# Mutations in a minibinder against RecU

The target was the Holliday junction resolvase RecU from Staphylococcaceae.

Target sequence: MAVRNVNTSNRGKWLEDAITACNRMYSLKGVAQIDKIATPMKPKSRSGQVIGAKYTEKSTVDFVGTLKGGRSIAFDTKQCKAPRMPLTNIKQHQIDYLTKVHELGGEAFLLILFTTENELYKLDISQLNVLGKELTRQSIPLQWFRDNLEPIRSGNGVIYDYLEGLVD

Starting minibinder: MKELAEKLLEILKKKGEENEEFKKVYNVAKENYDEALEKYGGDDEEDKEYKAKFMIILIGMMIEAYIEIEKNQ

Predicted starting complex, target first:
Amino acid sequence: MAVRNVNTSNRGKWLEDAITACNRMYSLKGVAQIDKIATPMKPKSRSGQVIGAKYTEKSTVDFVGTLKGGRSIAFDTKQCKAPRMPLTNIKQHQIDYLTKVHELGGEAFLLILFTTENELYKLDISQLNVLGKELTRQSIPLQWFRDNLEPIRSGNGVIYDYLEGLVD
Amino acid sequence: MKELAEKLLEILKKKGEENEEFKKVYNVAKENYDEALEKYGGDDEEDKEYKAKFMIILIGMMIEAYIEIEKNQ
């Protein structure tokens, strides 16, 4: 019977797959062209045999693209099983990248799925930076998202209409 | 849910034989459907649960797209 299951790896990427499906519909509809960024890697080898992979550059974020009208968009996806998002789930280089996109006038955010509650939220990078300045906070509880943000709903031909309000 | 998604795909395929907008939607929906089966086609309970969730997403997107095309014609 299965030893180390690849199914766990796929389940950790469920949100990315769902967003990719939405992005295909957004592209078809002319709303946005958003692509998933592959992490650049170099194979490790010994005696001509590949024994692993190593990151060659720091990754940016999961998704980047262009909205109708030409404005850039960049975002990362996070899945939280517990009703909180640990701040350690977000790497500083991702924060730096998203902050730079925002400073240049682009849309930059996190998509955060609370998997047990099945609630998806868009957290703008500017809001994350405000929250991160409080050094005593180790995580953002789900209740903060419920109190301060609207959950992402279906609409406009997609089940997670995370671009609502950003186009048109 | 898989069976309903397949029926909607067949409807979109037939509509796409005479309508380019339906043909484009069919192609996207088919790509999403095939990928979901490849990634979540295992027999354990978690795969079955995620496959069902993904099929609901695909069904919803196909219906929304169908309605949008009909509204614009």

All structures and outcomes here were computed rather than measured, and real binding may differ.

## 1. E64->R

The mutation E64->R, in binder helix 3, ranked lower than the starting design. The glutamate had rested against target loop residue G157, which the arginine only grazed. A long, positive side chain may fit this loop poorly, and a new contact between binder F54 and target W14 did not make up the difference. The starting sequence remained the working design.

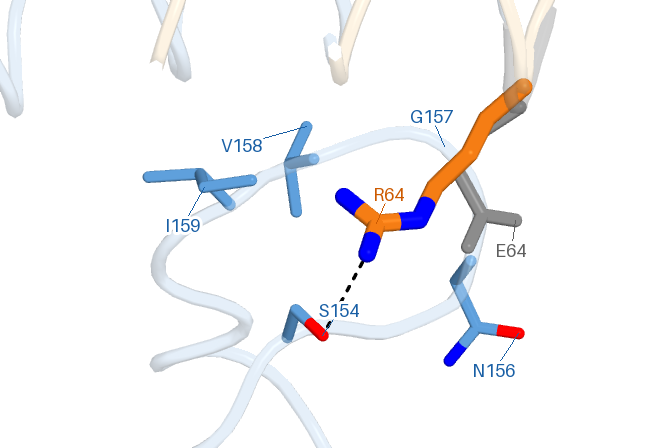
E64->R near target G157, V158 and I159, with the old side chain in gray, the new one in orange and target residues in blue. The close-ups each come from a single predicted structure, whose polar contacts are dashed; the description keeps to bonds found in a majority of the models.

## 2. E46->Y, M61->W and E68->M

Combining E46->Y, M61->W and E68->M in helix 3 gave a poorer predicted binder, which was set aside. Binder E46 and E68 had formed salt bridges with target R11 and K29, while M61 lay among target A21, C22, M25, V158 and I159. The variant could not be placed reliably on the target. Crowding by tryptophan and loss of the charge pairs were both plausible causes, but could not be separated.

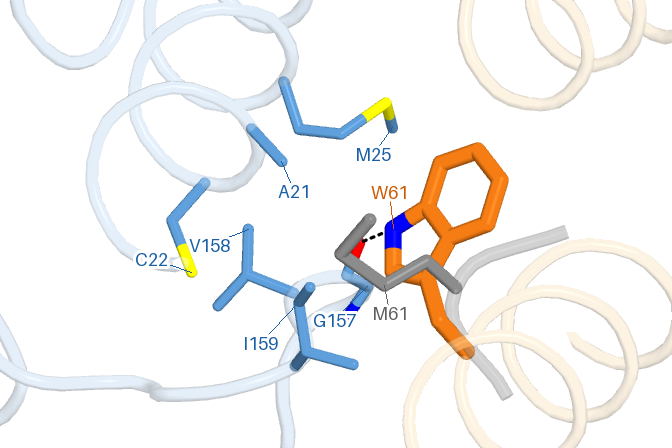
M61->W with target A21, C22, M25, V158 and I159.

## 3. V25->I

V25->I, in helix 2, left the ranking about where it was and was not kept. With its extra carbon, isoleucine settled against target L28, which valine had hardly reached. Binder M61 meanwhile lost contact with target C22, so a small hydrophobic gain may have been offset elsewhere.

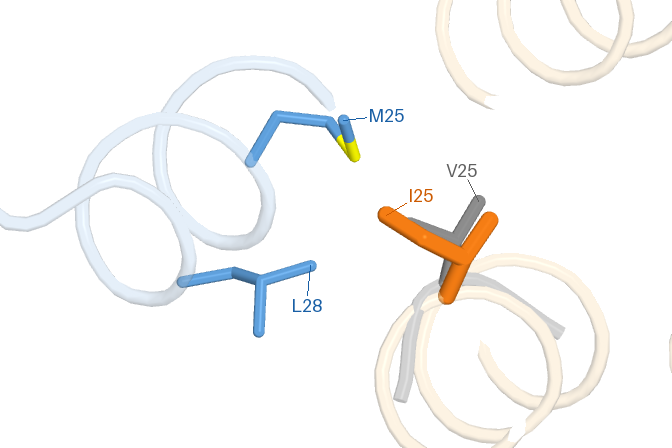
V25->I beside target M25 and L28.

## 4. K24->R, Y40->I and F54->Y

The calculation disfavored the variant carrying K24->R in helix 2, Y40->I in the following loop and F54->Y in helix 3. In the working design, K24 leaned on target L28, Y40 touched target N10 and W14 and hydrogen-bonded to D17, and F54 also met D17. Isoleucine could not supply that hydrogen bond, and tyrosine added a polar group at position 54. With no dependable model of the new complex, no single mutation could be blamed, and all were dropped.

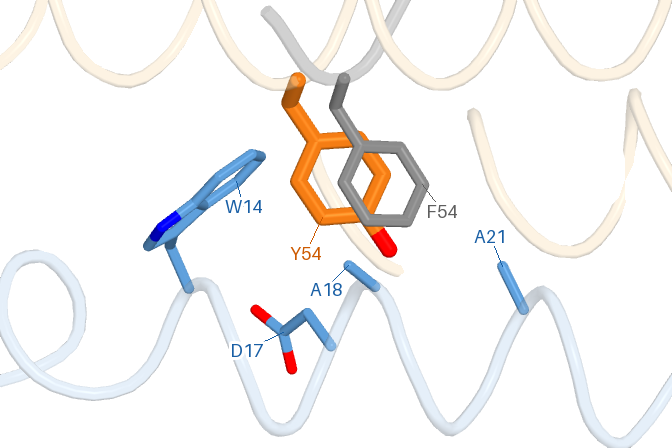
F54->Y with target W14, D17, A18 and A21.

## 5. K53->E

With K53->E in helix 3, the variant ranked about level with the working design. The lysine had lain against target W14, whereas the glutamate scarcely met the ring. Neither that contact nor the positive charge seemed essential here, and K53 stayed.

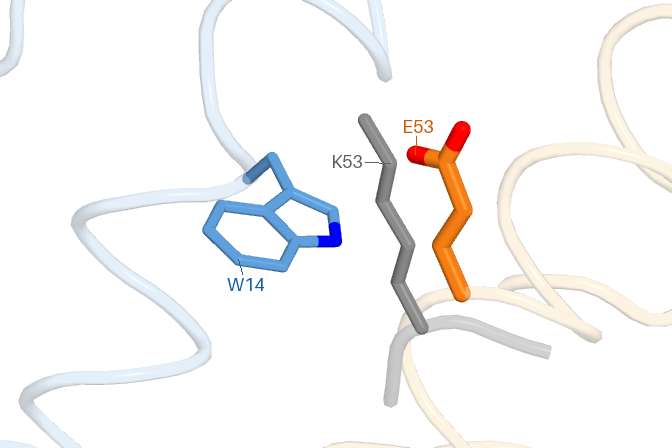
K53->E next to target W14.

## 6. K24->W and E35->D

Together, K24->W and E35->D in helix 2 were expected to reduce affinity sharply, and neither was adopted. Binder K24 had contacted target L28, and E35 had formed a salt bridge with target R24. Aspartate keeps the charge with a shorter reach, while tryptophan adds considerable bulk. Either could have disturbed the interface, but the variant's placement was too uncertain to tell.

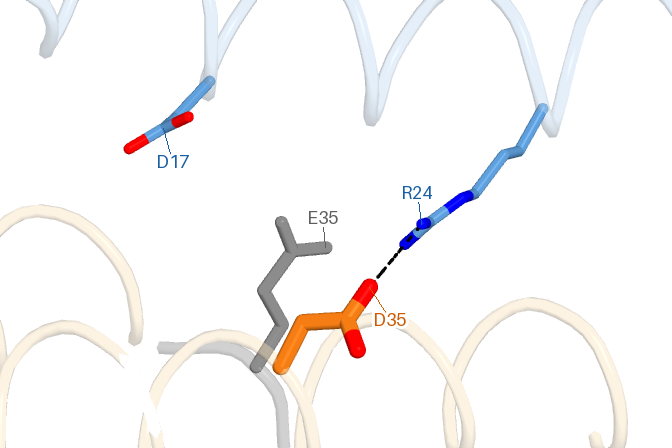
E35->D with target D17 and R24.

## 7. E35->W

On its own, E35->W in helix 2 ranked far lower. It replaced the carboxylate that had paired with target R24 with a large neutral ring, and no trustworthy binding arrangement emerged. This suggested that position 35 needs an acid able to reach the arginine, consistent with the previous variant, although tryptophan's size may also have hurt. The working design kept E35.

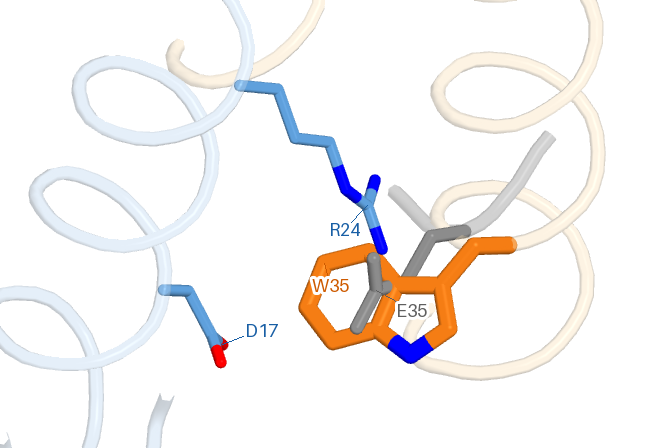
E35->W near target D17 and R24.

## 8. E31->H

The calculation was largely indifferent to E31->H in helix 2, so the working design was unchanged. Glutamate had lain along target R24 and formed a salt bridge with it. Histidine preserved the packing and offered a hydrogen bond instead, implying that a negative charge was dispensable at this position.

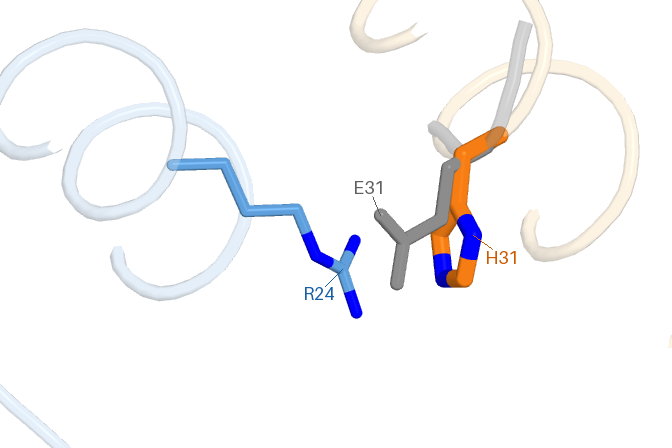
E31->H beside target R24.

## 9. K39->E

K39->E, at the end of helix 2, made a poorer predicted binder and was discarded. Lysine had formed a salt bridge with target D17 and a backbone hydrogen bond to target N10. Glutamate paired with target K13 instead, but brought its negative charge close to D17, and binder M61 lost touch with target V158. Giving up the D17 pairing probably cost more than the new bridge returned.

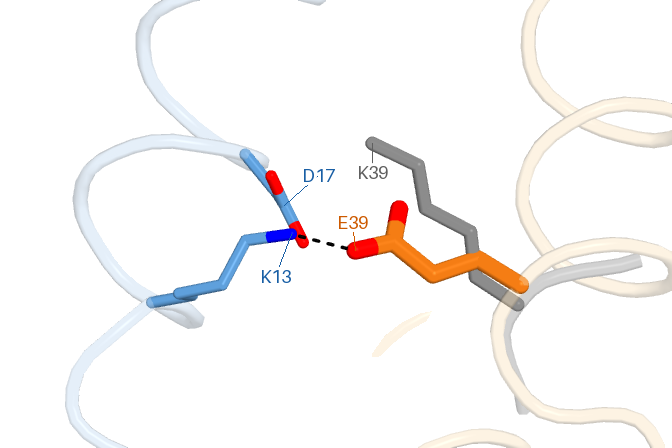
K39->E with target K13 and D17, the old binder superimposed on the new pose.

## 10. D44->L

D44->L, in the loop between helices 2 and 3, made little difference to predicted affinity and was not carried forward. The aspartate's salt bridge with target R11 disappeared, and leucine found no lasting partner on the target. That charge pair apparently contributed little.

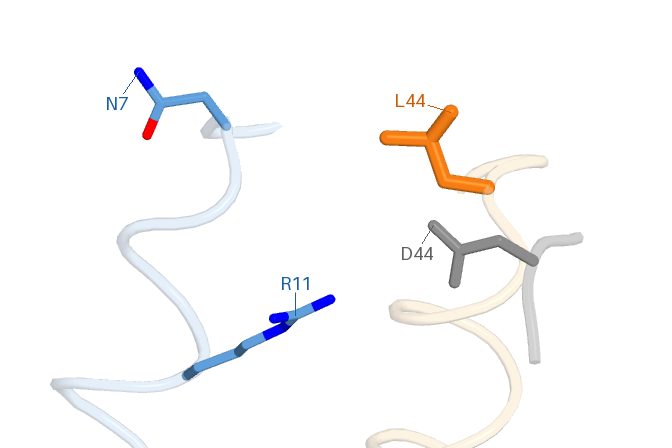
D44->L with target N7 and R11.

## 11. E31->L

The helix 2 mutation E31->L ranked higher and entered the working design. Leucine gave up the salt bridge with target R24 but still lay against that residue. An arginine has a hydrocarbon stem as well as a charged tip, and leucine may have suited the stem better than glutamate or histidine did, leaving binder E35 to pair with the charge.

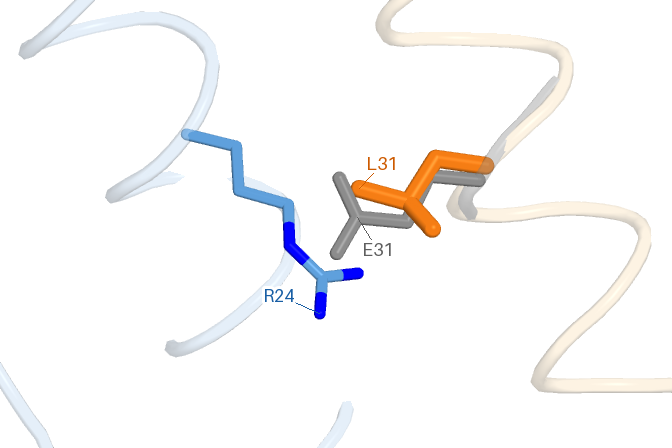
E31->L next to target R24.

## 12. F54->M

F54->M, in helix 3, was favored by the calculation and retained alongside L31. In the updated working design, phenylalanine had touched target W14, D17 and A18. Methionine contacted W14 and D17, while binder V28 lost contact with target L28. These contacts did not explain the gain, though a flexible side chain might fit beside W14 more easily than a rigid ring.

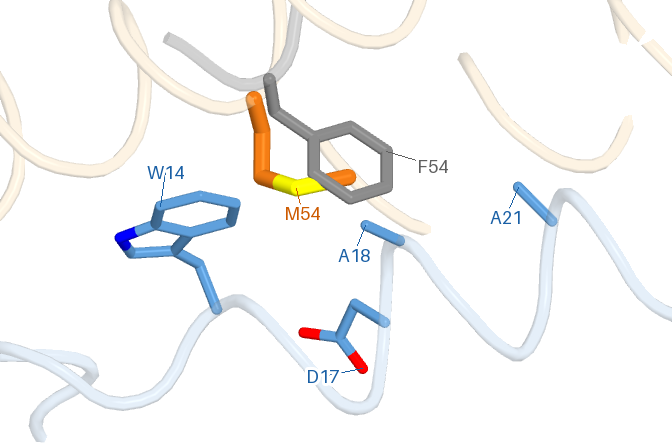
F54->M among target W14, D17, A18 and A21.

## 13. E18->T, Y50->S and E64->M

E18->T in helix 1, with Y50->S and E64->M in helix 3, produced a better predicted binder that became the working design. Binder position 18 had no persistent target contact before or after. Y50 had covered target R11, G12 and W14, whereas the small serine only brushed W14.

At position 64, methionine lost glutamate's hydrogen bond and packing with target S154 but stayed against G157, V158 and I159. Binder M61 also gained contact with target M25. A nonpolar side chain plausibly suited this hydrophobic loop better than glutamate or the earlier arginine, but its contribution was not isolated.

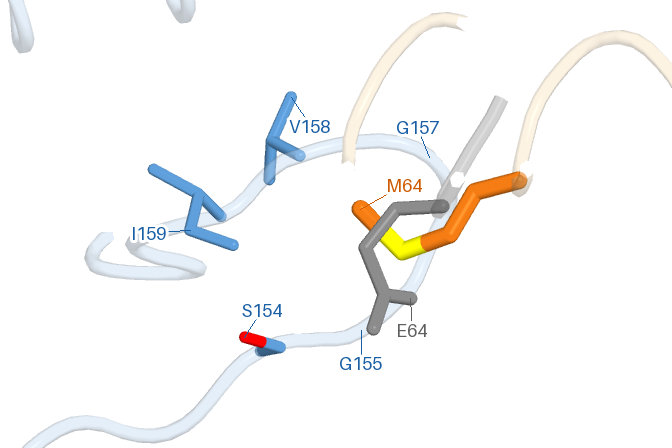
E64->M with target S154, G157, V158 and I159.

## 14. Y40->F and E46->A

The pair Y40->F, in the loop, and E46->A, in helix 3, was expected to enhance affinity, and both were carried forward. Without its hydroxyl, the ring at position 40 lost the hydrogen bond to target D17, yet it remained against W14 and D17 and now reached K13. Alanine gave up glutamate's contact with target R11 and only skimmed G12, while binder S50 came to rest on target W14. Closer packing around W14 may have been responsible, though neither mutation could be credited alone.

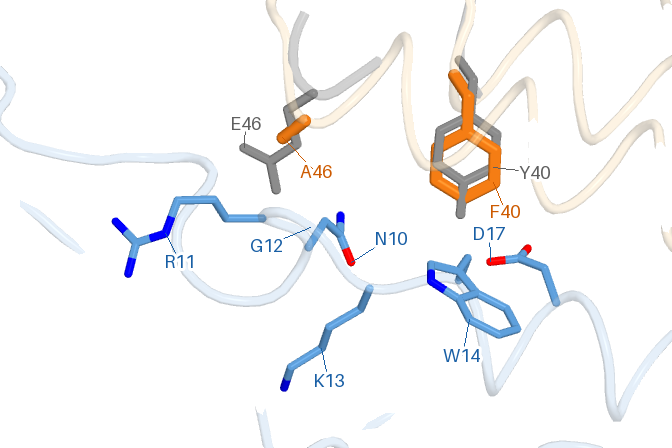
Y40->F and E46->A with target R11, G12, K13, W14 and D17.

## 15. K39->I

The calculation strongly disfavored K39->I in helix 2, and the working design kept its lysine. K39 had both rested on target D17 and paired with its charge, whereas the shorter, neutral isoleucine made only glancing contact. Since glutamate had also ranked lower here, loss of the salt bridge was the likeliest shared cause.

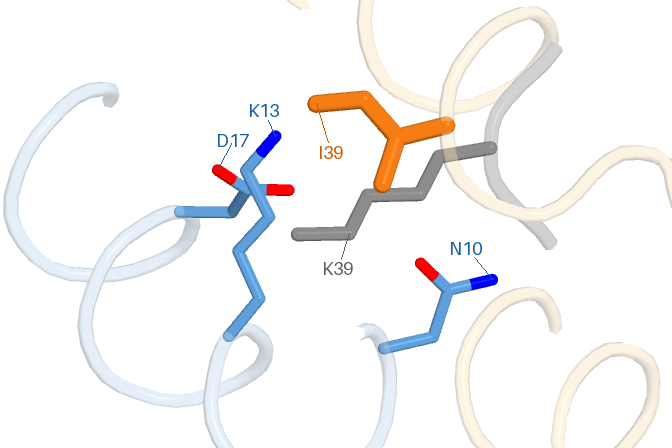
K39->I near target N10, K13 and D17.

## 16. M61->F and A65->M

Introducing M61->F and A65->M in helix 3 yielded a far poorer predicted binder, and neither was kept. M61 had nestled among target A21, C22, M25, V158 and I159, while phenylalanine met M25, L28 and G157. Position 65 stayed marginal, grazing target M25 before and L28 and K29 afterward.

The binder shifted on the target: its I57 gained contact with target V158, but F40 parted from target D17, and M54 from D17 and A18. The added bulk may have pushed helix 3 out of place, with either mutation or both at fault.

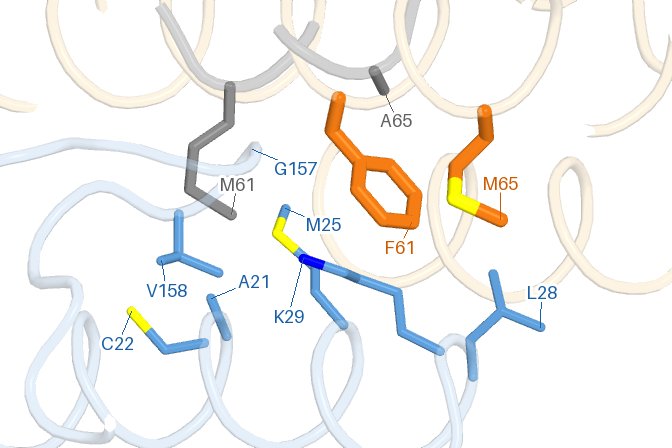
M61->F and A65->M with target A21, C22, M25, L28, K29 and G157.

## The final design

Variant 14 was the best overall, ranking far higher than the start, with a confidently predicted interface. It carried E18->T, E31->L, Y40->F, E46->A, Y50->S, F54->M and E64->M.

Final sequence: MKELAEKLLEILKKKGETNEEFKKVYNVAKLNYDEALEKFGGDDEADKESKAKMMIILIGMMIMAYIEIEKNQ

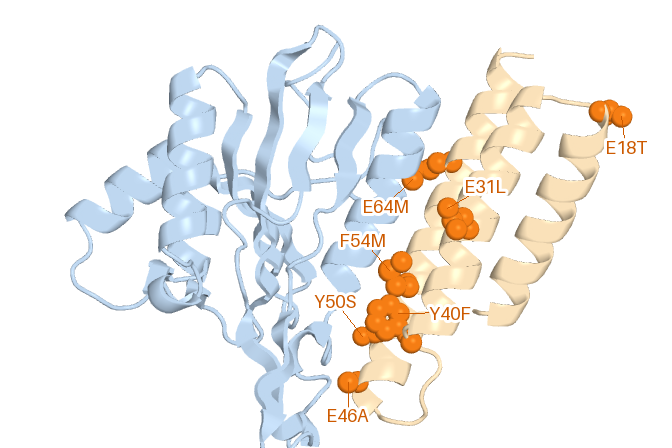
The whole final complex, with the target in pale blue, the binder in pale orange and side chains that differ from the start as orange spheres.

## What the predictions favored against RecU

The predictions favored a largely nonpolar binder face spanning the target helix from W14 to K29 and the loop from G157 to I159. Binder F40, M54 and I57 gathered around target W14, M61 bridged the helix and loop, and M64 lay along the loop. Leucine at 31 and flexible methionine at 54 each helped as single mutations. Phenylalanine at 40, small residues at 46 and 50, and methionine at 64 were supported only in combinations.

The charges that appeared to matter most were binder E35, facing target R24, and binder K39, facing target D17. Salt bridges from binder positions 31 and 44 were dispensable, and the one between binder E68 and target K29 was never tested alone.

The calculation argued against replacing the glutamate at 35 or the lysine at 39, and against arginine at 64. It also disfavored both variants with an aromatic ring at 61, although each carried other mutations, leaving methionine the best-supported choice there.